# Side-chain variants of a minibinder against an Impact N-terminal domain-containing protein

The target was an Impact N-terminal domain-containing protein, possibly a single domain of it: MFDKIISDRGSRYAVSGGPARSRDEAGELLAELRRNRRFAKATHNTWAAILSGEAVRDDDGEAGASQIILQMLERADLTDHVVIVTRWYGGKHLGGDRFRHVVAAVRHYLAGIGR

The starting design was a 94-residue minibinder: DEEEERSFIAYMMMLLLEILEEGGGDIELKAVLFDYLFDDDAPPPGGISAEELRRLLDILRSQYRRHRRRMSPRARRAFRRAIRRLRELLRAAQ

Computed backbone of the complex, before any changes:
Amino acid sequence: MFDKIISDRGSRYAVSGGPARSRDEAGELLAELRRNRRFAKATHNTWAAILSGEAVRDDDGEAGASQIILQMLERADLTDHVVIVTRWYGGKHLGGDRFRHVVAAVRHYLAGIGR
Amino acid sequence: DEEEERSFIAYMMMLLLEILEEGGGDIELKAVLFDYLFDDDAPPPGGISAEELRRLLDILRSQYRRHRRRMSPRARRAFRRAIRRLRELLRAAQ
Repeated sequence: MFDKIISDRGSRYAVSGGPARSRDEAGELLAELRRNRRFAKATHNTWAAILSGEAVRDDDGEAGASQIILQMLERADLTDHVVIVTRWYGGKHLGGDRFRHVVAAVRHYLAGIGR
Repeated sequence: DEEEERSFIAYMMMLLLEILEEGGGDIELKAVLFDYLFDDDAPPPGGISAEELRRLLDILRSQYRRHRRRMSPRARRAFRRAIRRLRELLRAAQ
């Protein structure tokens, strides 16, 4: 878990993740995250994984962002692992910077796990 | 710092190239990325090859030619800006 890694114009970002080999295990990891009320109330909990060779992703309302996460996992050759980028909307639109922050968050997570 | 930003821009261009080569990404995702990566004030990428820039340019030109009639005015502007910027970057790299 890497919390408060980015703040921009009121929006805040965190990145987290963990091992999962199936949609059920990914769902358990997402449910664990959402047991924390702050994360359950986040504007977006966008995620992606490659689970047993199959790509799975959910924008969770941040259109296009899960596809970026998935591409970064493919590039890093990270499988059986869920990466979640969490955003709390801060009242101002970020435009293209919202994708910059997704990339920065996932890069930070990958570095943190030695990838 | 400026060197880190240039490396980050190159990294995002490579992600875009990979997404485009797989046939993924809708027009709106592409337009948002283009506005960020190919803005006139965006720093030039550091660490991306001229061959990679050419592949990106060729793909964008092909997609623009194929789909421009169905693009929104915003998407057309974003594609034209990206194509113009990539040509400039290629000239500077050569």

The site centered on two helical stretches of the target. Met72, Phe99, Val103 and Ala104 offered nonpolar surface, accompanied by Gln71, Glu74 and the basic Arg75, Arg100 and Arg107. The binder's first helix spanned both stretches, while its second lay against target Phe99 and its neighbors.

All structures and effects described here are model predictions, plausible but unverified by experiment. Each variant was built from and compared with the incumbent, the best design so far, and its mutations were dropped unless it took that place.

## 1. F8N/E22N/V32N

The predicted effect of F8N/E22N/V32N was negative, and the variant had no reliable bound arrangement. Binder Phe8 had rested against target Arg100, Val103, Ala104 and Arg107, and binder Val32 against target Phe99. Making both polar probably cost more than any relief from removing binder Glu22's charge near target Glu74.

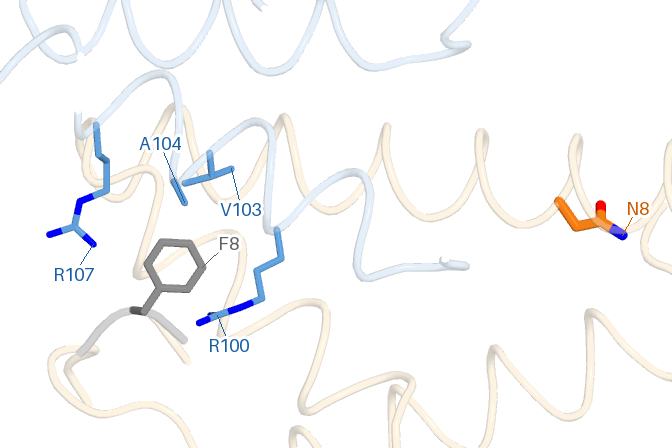
F8N overlaid on the earlier pose, with the old side chain gray, the new one orange, and target Arg100, Val103, Ala104 and Arg107 blue. In every panel, a dashed line is a polar contact in that particular model; some don't hold up in repeat predictions, and the text doesn't count them.

## 2. F8M

F8M alone was disfavored by the calculation. Methionine kept this first-helix position hydrophobic, yet the binder could not be placed with confidence. In this background, a flexible chain may have been a poor substitute for the ring against target Val103 and Ala104.

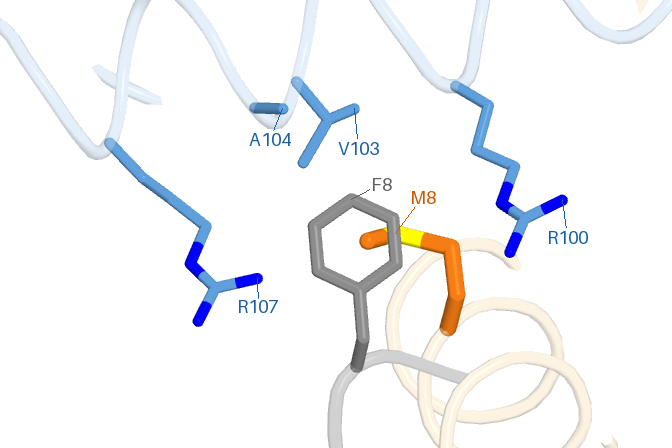
F8M beside target Arg100, Val103, Ala104 and Arg107.

## 3. Y11F/L15V/V32R

Y11F/L15V/V32R was predicted to weaken binding and left the docking uncertain. Binder Tyr11, which lay against target Met72, Arg75, Val103 and Arg107, lost its hydroxyl, and binder Leu15, against target Gln71 and Met72, was shortened. V32R put a charge beside target Phe99. Any of these could have been responsible.

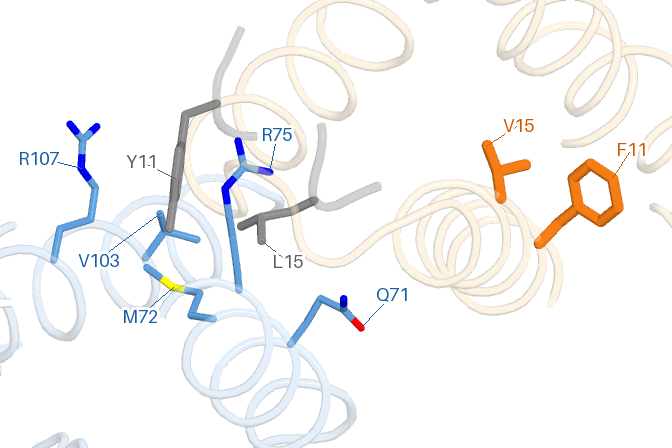
Y11F/L15V on the earlier pose, with target Gln71, Met72, Arg75, Val103 and Arg107.

## 4. E5K/Y11W/L15A

E5K/Y11W/L15A was expected to reduce affinity. No convincing complex emerged. Binder Glu5 had formed a salt bridge with target Arg100, which lysine would tend to repel. A larger ring at position 11 and a truncated side chain at 15 may also have spoiled the fit around target Met72.

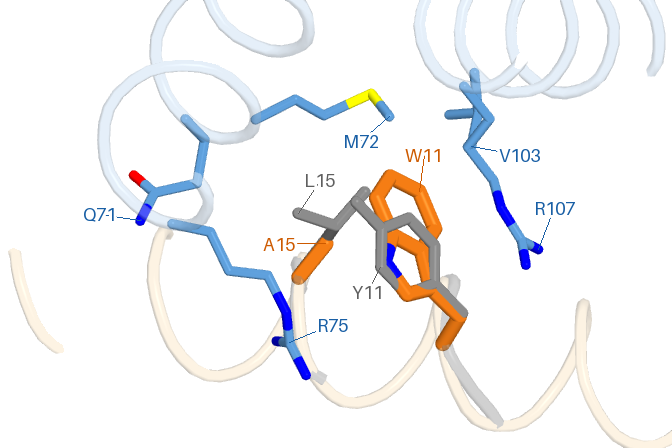
Y11W/L15A on the earlier pose, near target Gln71, Met72, Arg75, Val103 and Arg107.

## 5. R6E/M12L/L20E

The calculation disfavored R6E/M12L/L20E and found no dependable pose. Of these first-helix residues, only Met12 had held a steady contact, with target Val103. Branching there or the added negative charge might have mattered, but the contacts did not settle it.

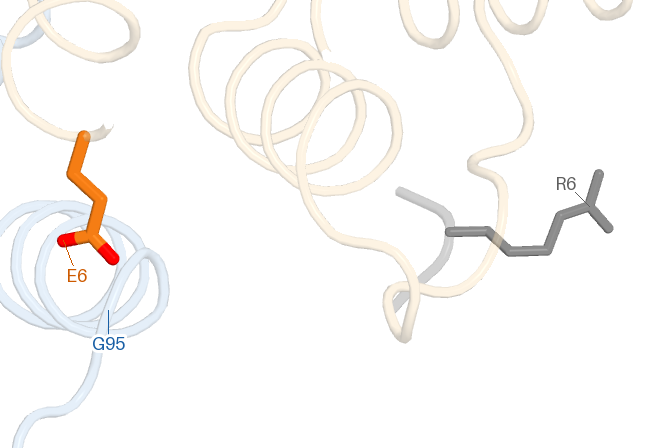
R6E on the earlier pose, with target Gly95.

## 6. F8L/G25L/V32Q

F8L/G25L/V32Q was predicted to strengthen binding greatly and became the incumbent. Binder Leu8 retained contact with target Arg100 and Val103. In the binder's loop, where Gly25 had only grazed target Gln67, Leu25 settled against target Gly64 and Gln67.

On the second helix, V32Q exchanged packing against target Phe99 for a hydrogen bond to target Arg98, and binder Leu29 gained contact with target Ala63. This variant alone could not divide the credit among its mutations.

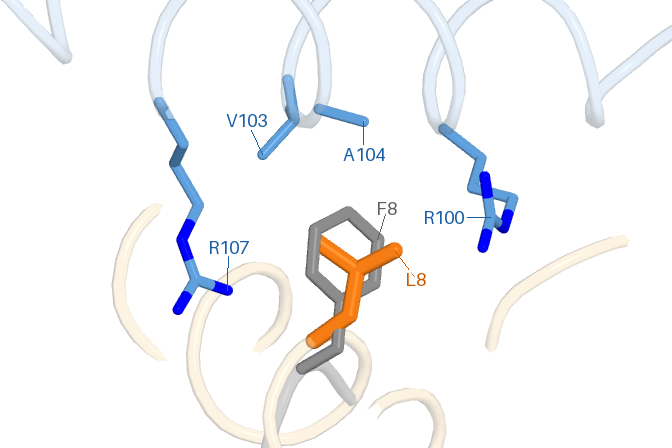
F8L beside target Arg100, Val103, Ala104 and Arg107.

## 7. L25G

The reversion L25G had a strongly negative predicted effect. Binder position 25 lost its hold on target Gly64 and Gln67, and a new contact from binder Ile19 to Gln67 did not compensate. This isolated Leu25 as important, probably because it covered the surface left open by a target glycine, and perhaps because it made the loop less flexible.

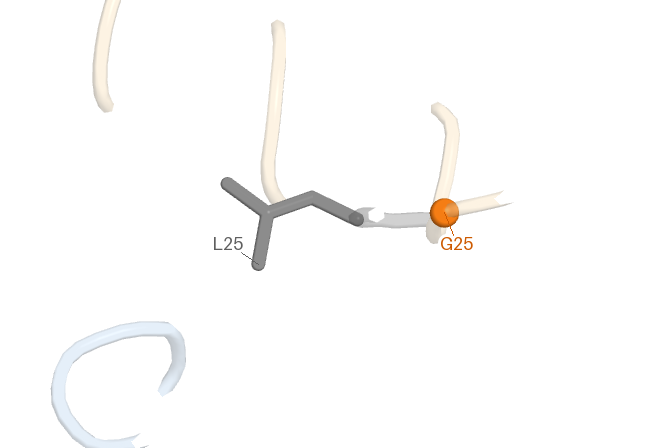
L25G with the old binder overlaid on the new pose and no target residue near enough to draw.

## 8. L15M/L25Y/L33F

L15M/L25Y/L33F was heavily disfavored, with no trustworthy placement of the binder. The three leucines had met target Gln71 and Met72, Gly64 and Gln67, and Phe99, respectively. The replacements kept much of their nonpolar character, so size or shape was the likelier problem.

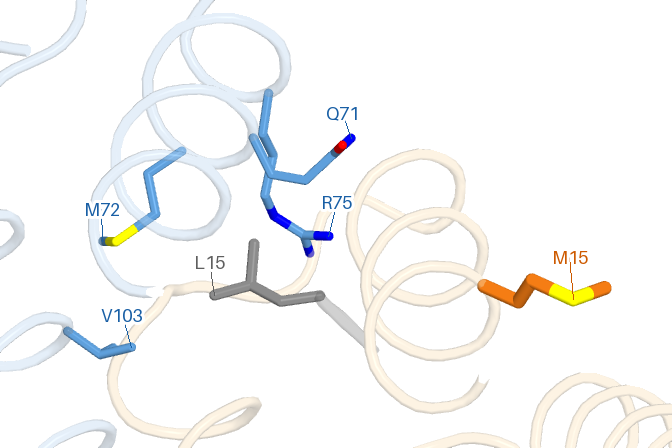
L15M on the earlier pose, with target Gln71, Met72, Arg75 and Val103.

## 9. E5S/Y11E/L15F

A large reduction in affinity was expected for E5S/Y11E/L15F, whose binding mode was unresolved. Serine could not preserve the salt bridge to target Arg100. Glutamate might have seemed suited to the arginines flanking binder position 11, but it gave up a ring that had also covered target Met72 and Val103. Binder Phe15 may have added crowding.

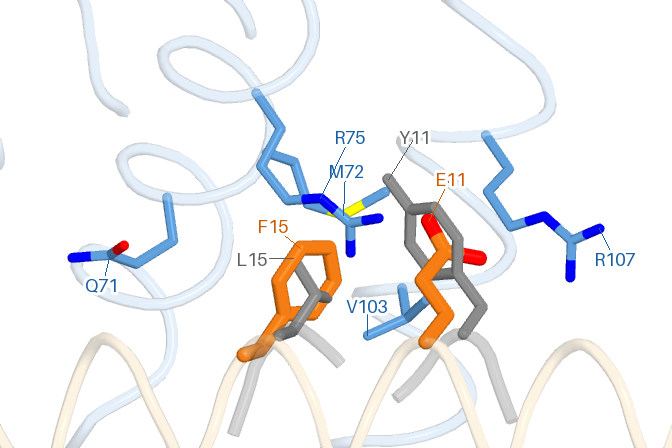
Y11E/L15F among target Gln71, Met72, Arg75, Val103 and Arg107.

## 10. E18Q

E18Q was favored by the calculation and was carried forward. On the binder's first helix, Glu18 had touched target Gln71 and formed a salt bridge with target Arg75. Gln18 lay against both, and binder Glu22 gained a hydrogen bond to Gln71.

An exposed salt bridge often contributes little, since water solvates both partners well. Removing a charge one turn from binder Glu22 may also have eased local repulsion.

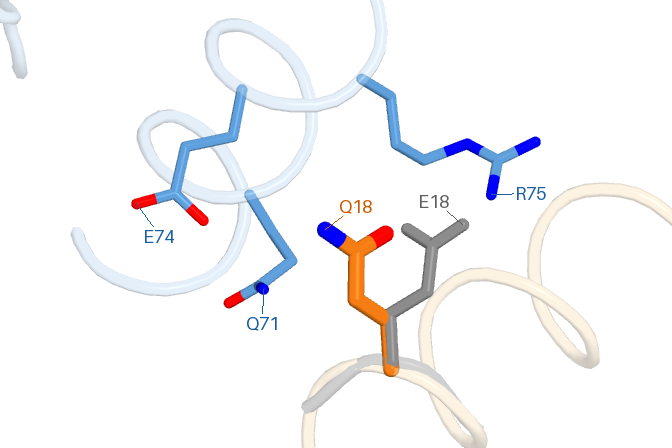
E18Q beside target Gln71, Glu74 and Arg75.

## 11. L8M

The predicted effect of L8M was neutral, so leucine stayed. In this incumbent, binder Leu8 reached target Arg100, Val103, Ala104 and Arg107, and methionine kept all but the last. Methionine had been disfavored against phenylalanine in the starting design; the contacts added since may have made it easier to accommodate.

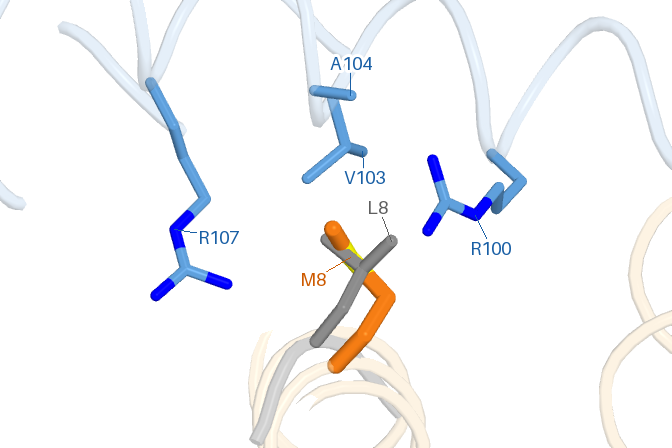
L8M beside target Arg100, Val103, Ala104 and Arg107.

## 12. E5Y/L8I/L25E

E5Y/L8I/L25E was predicted to weaken binding sharply, and no well-defined complex resulted. It removed the charge partner of target Arg100, put a β-branched residue into the first helix and made binder position 25 acidic. Given the L25G result, losing leucine against target Gly64 and Gln67 was a plausible contributor.

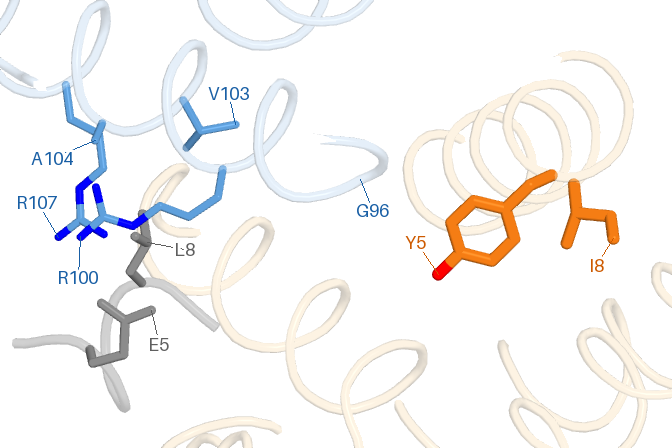
E5Y/L8I on the earlier pose, with target Gly96, Arg100, Val103, Ala104 and Arg107.

## 13. L8F/L15Q/I19L

The calculation strongly disfavored L8F/L15Q/I19L and could not seat it reliably. Binder Leu15 had contacted target Gln71, Met72 and Val103, and binder Ile19 had touched Gln71. Since Phe8 had been compatible with the starting pose, a polar amide at the largely nonpolar position 15 was the more obvious suspect, though it was not tested alone.

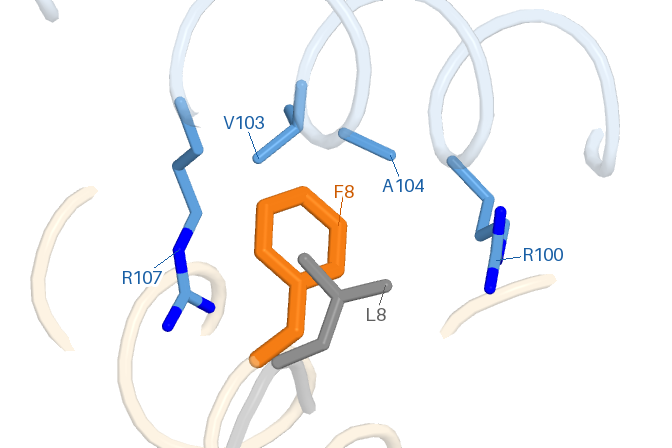
L8F on the earlier pose, with target Arg100, Val103, Ala104 and Arg107.

## 14. S7Q/L8W/M14Y

For S7Q/L8W/M14Y, the predicted effect was markedly negative and the pose doubtful. Binder Ser7 and Met14 had merely brushed target Arg107 and Arg75, respectively. Binder Leu8 sat well within the interface, where tryptophan may have been too bulky against target Val103 and Ala104.

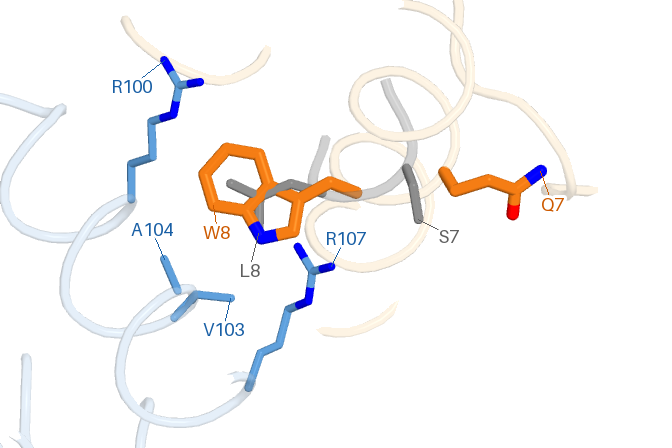
S7Q/L8W beside target Arg100, Val103, Ala104 and Arg107.

## 15. L8A/M12L/Q18E

L8A/M12L/Q18E was expected to reduce affinity substantially. Binder Ala8 managed only a glancing contact with target Arg107. Binder Met12 had spanned target Phe99, Arg100 and Val103, whereas Leu12 reached only Val103. The salt bridge from binder Glu18 to target Arg75 returned, but that from binder Glu5 to target Arg100 disappeared. Thinner packing probably compounded the cost of undoing E18Q.

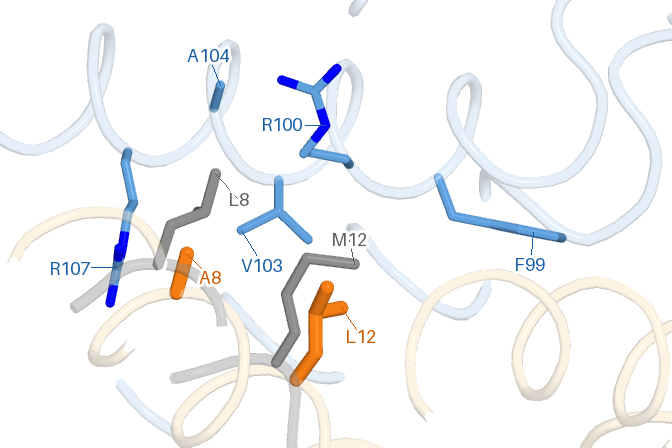
L8A/M12L with target Phe99, Arg100, Val103, Ala104 and Arg107.

## 16. K30F

K30F was predicted to weaken binding considerably. Lys30, on the binder's second helix, had made no persistent target contact, whereas Phe30 met target Phe99. Binder Gly24 also gained a backbone hydrogen bond to target Gln67, and binder Gln32 reached target Gly95.

However, binder Leu8, Leu25 and Tyr36 lost contact with target Arg107, Gly64 and Asp97, respectively. The new ring seemed to shift the interface at the expense of more useful packing.

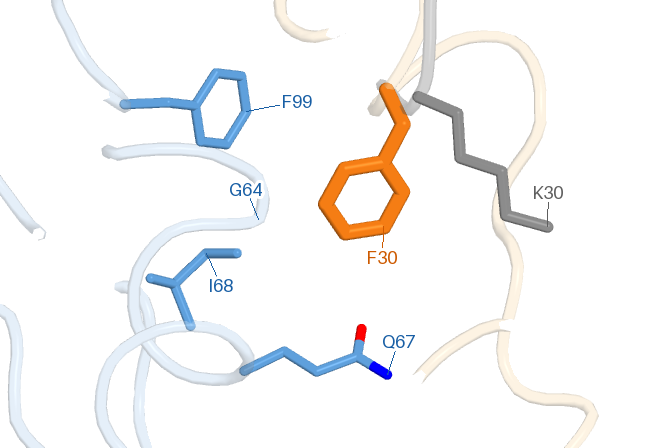
K30F with target Gly64, Gln67, Ile68 and Phe99.

## 17. Y11L/M14Y/Q18Y

Y11L/M14Y/Q18Y had a large negative predicted effect and gave no credible docking. All three binder positions bordered target Arg75. Leucine may have lacked Tyr11's reach across both target helices, or the new tyrosines may have crowded the arginine.

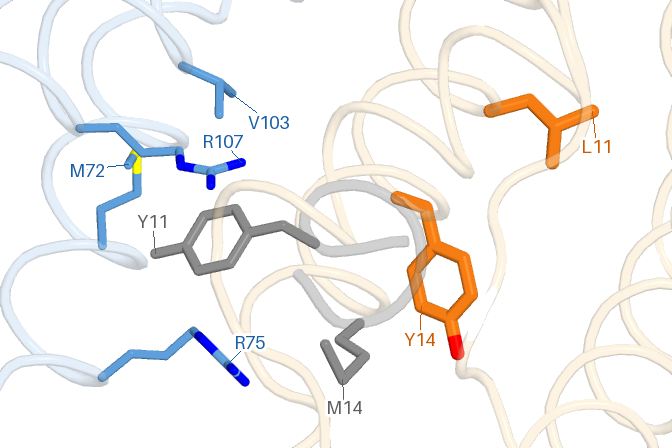
Y11L/M14Y on the earlier pose, with target Met72, Arg75, Val103 and Arg107.

## 18. L8W/L29I/Q32D

Much weaker binding was predicted for L8W/L29I/Q32D, with the binder's position left unclear. Tryptophan again added bulk at position 8, and isoleucine reshaped the side chain facing target Ala63. Aspartate complemented target Arg98 in charge but might have been too short to reproduce binder Gln32's hydrogen bond. These effects could not be separated.

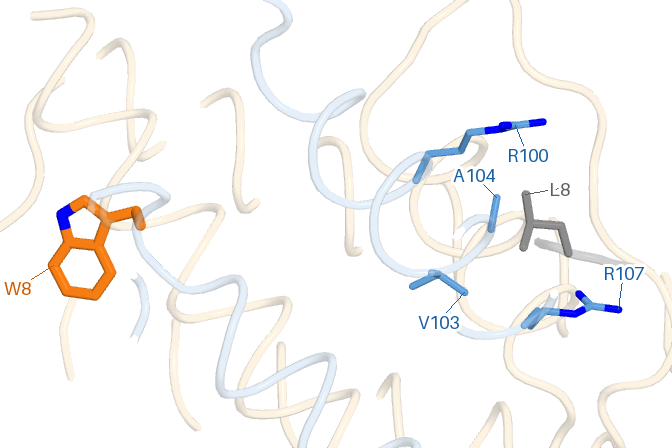
L8W on the earlier pose, with target Arg100, Val103, Ala104 and Arg107.

## 19. Y36Q

Y36Q was strongly disfavored by the calculation, and this one mutation left no reliable pose. Tyr36, on the binder's second helix, had lain across target Gly96, Asp97 and Arg100. Glutamine could still offer hydrogen bonds, so the broad aromatic face was probably what it failed to replace.

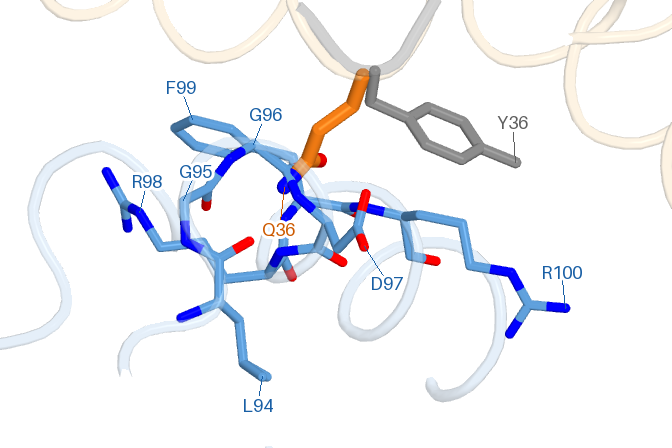
Y36Q on the earlier pose, with target residues Leu94 through Arg100.

## The resulting design and the target's preferences

The best design carried F8L/E18Q/G25L/V32Q and was predicted to bind far more strongly than the start, with a confidently modelled interface.

Its sequence was: DEEEERSLIAYMMMLLLQILEEGGLDIELKAQLFDYLFDDDAPPPGGISAEELRRLLDILRSQYRRHRRRMSPRARRAFRRAIRRLRELLRAAQ

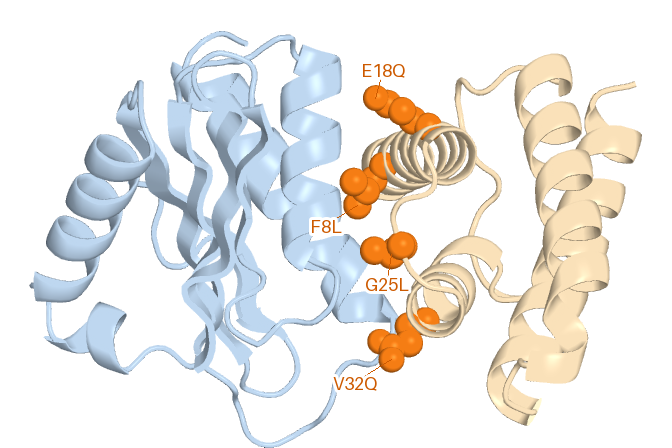
The final complex, with the target pale blue, the binder pale orange and side chains differing from the start as orange spheres.

The predictions favored a hydrophobic face on the binder's first helix, with Leu8, Tyr11, Met12 and Leu15 gathered around target Val103, and Tyr11 and Leu15 extending to target Met72. Leucine and methionine served about equally at position 8 in the final background. Single mutations gave the clearest support to a leucine at binder position 25, against target Gly64 and Gln67, and a tyrosine at 36, over target Gly96, Asp97 and Arg100. Binder Ile19, Leu29 and Leu33 added aliphatic contacts with target Gln71, Ala63 and Phe99, respectively.

Among polar positions, the calculation preferred neutral glutamine to glutamate at binder position 18, despite the nearby target Arg75. The final model also paired binder Glu5, Glu22 and Gln32 with target Arg100, Gln71 and Arg98, respectively, though none of these was varied alone.

The predictions argued against stripping the side chain from binder position 25, removing the ring at 36 or adding phenylalanine at 30. More tentatively, since the evidence came from combined mutations, they disfavored very small, very large or polar residues at 8, and replacement of Tyr11 or Leu15. Overall, they rewarded close, well-sized packing, and an extra salt bridge or aromatic contact was no guarantee of a gain.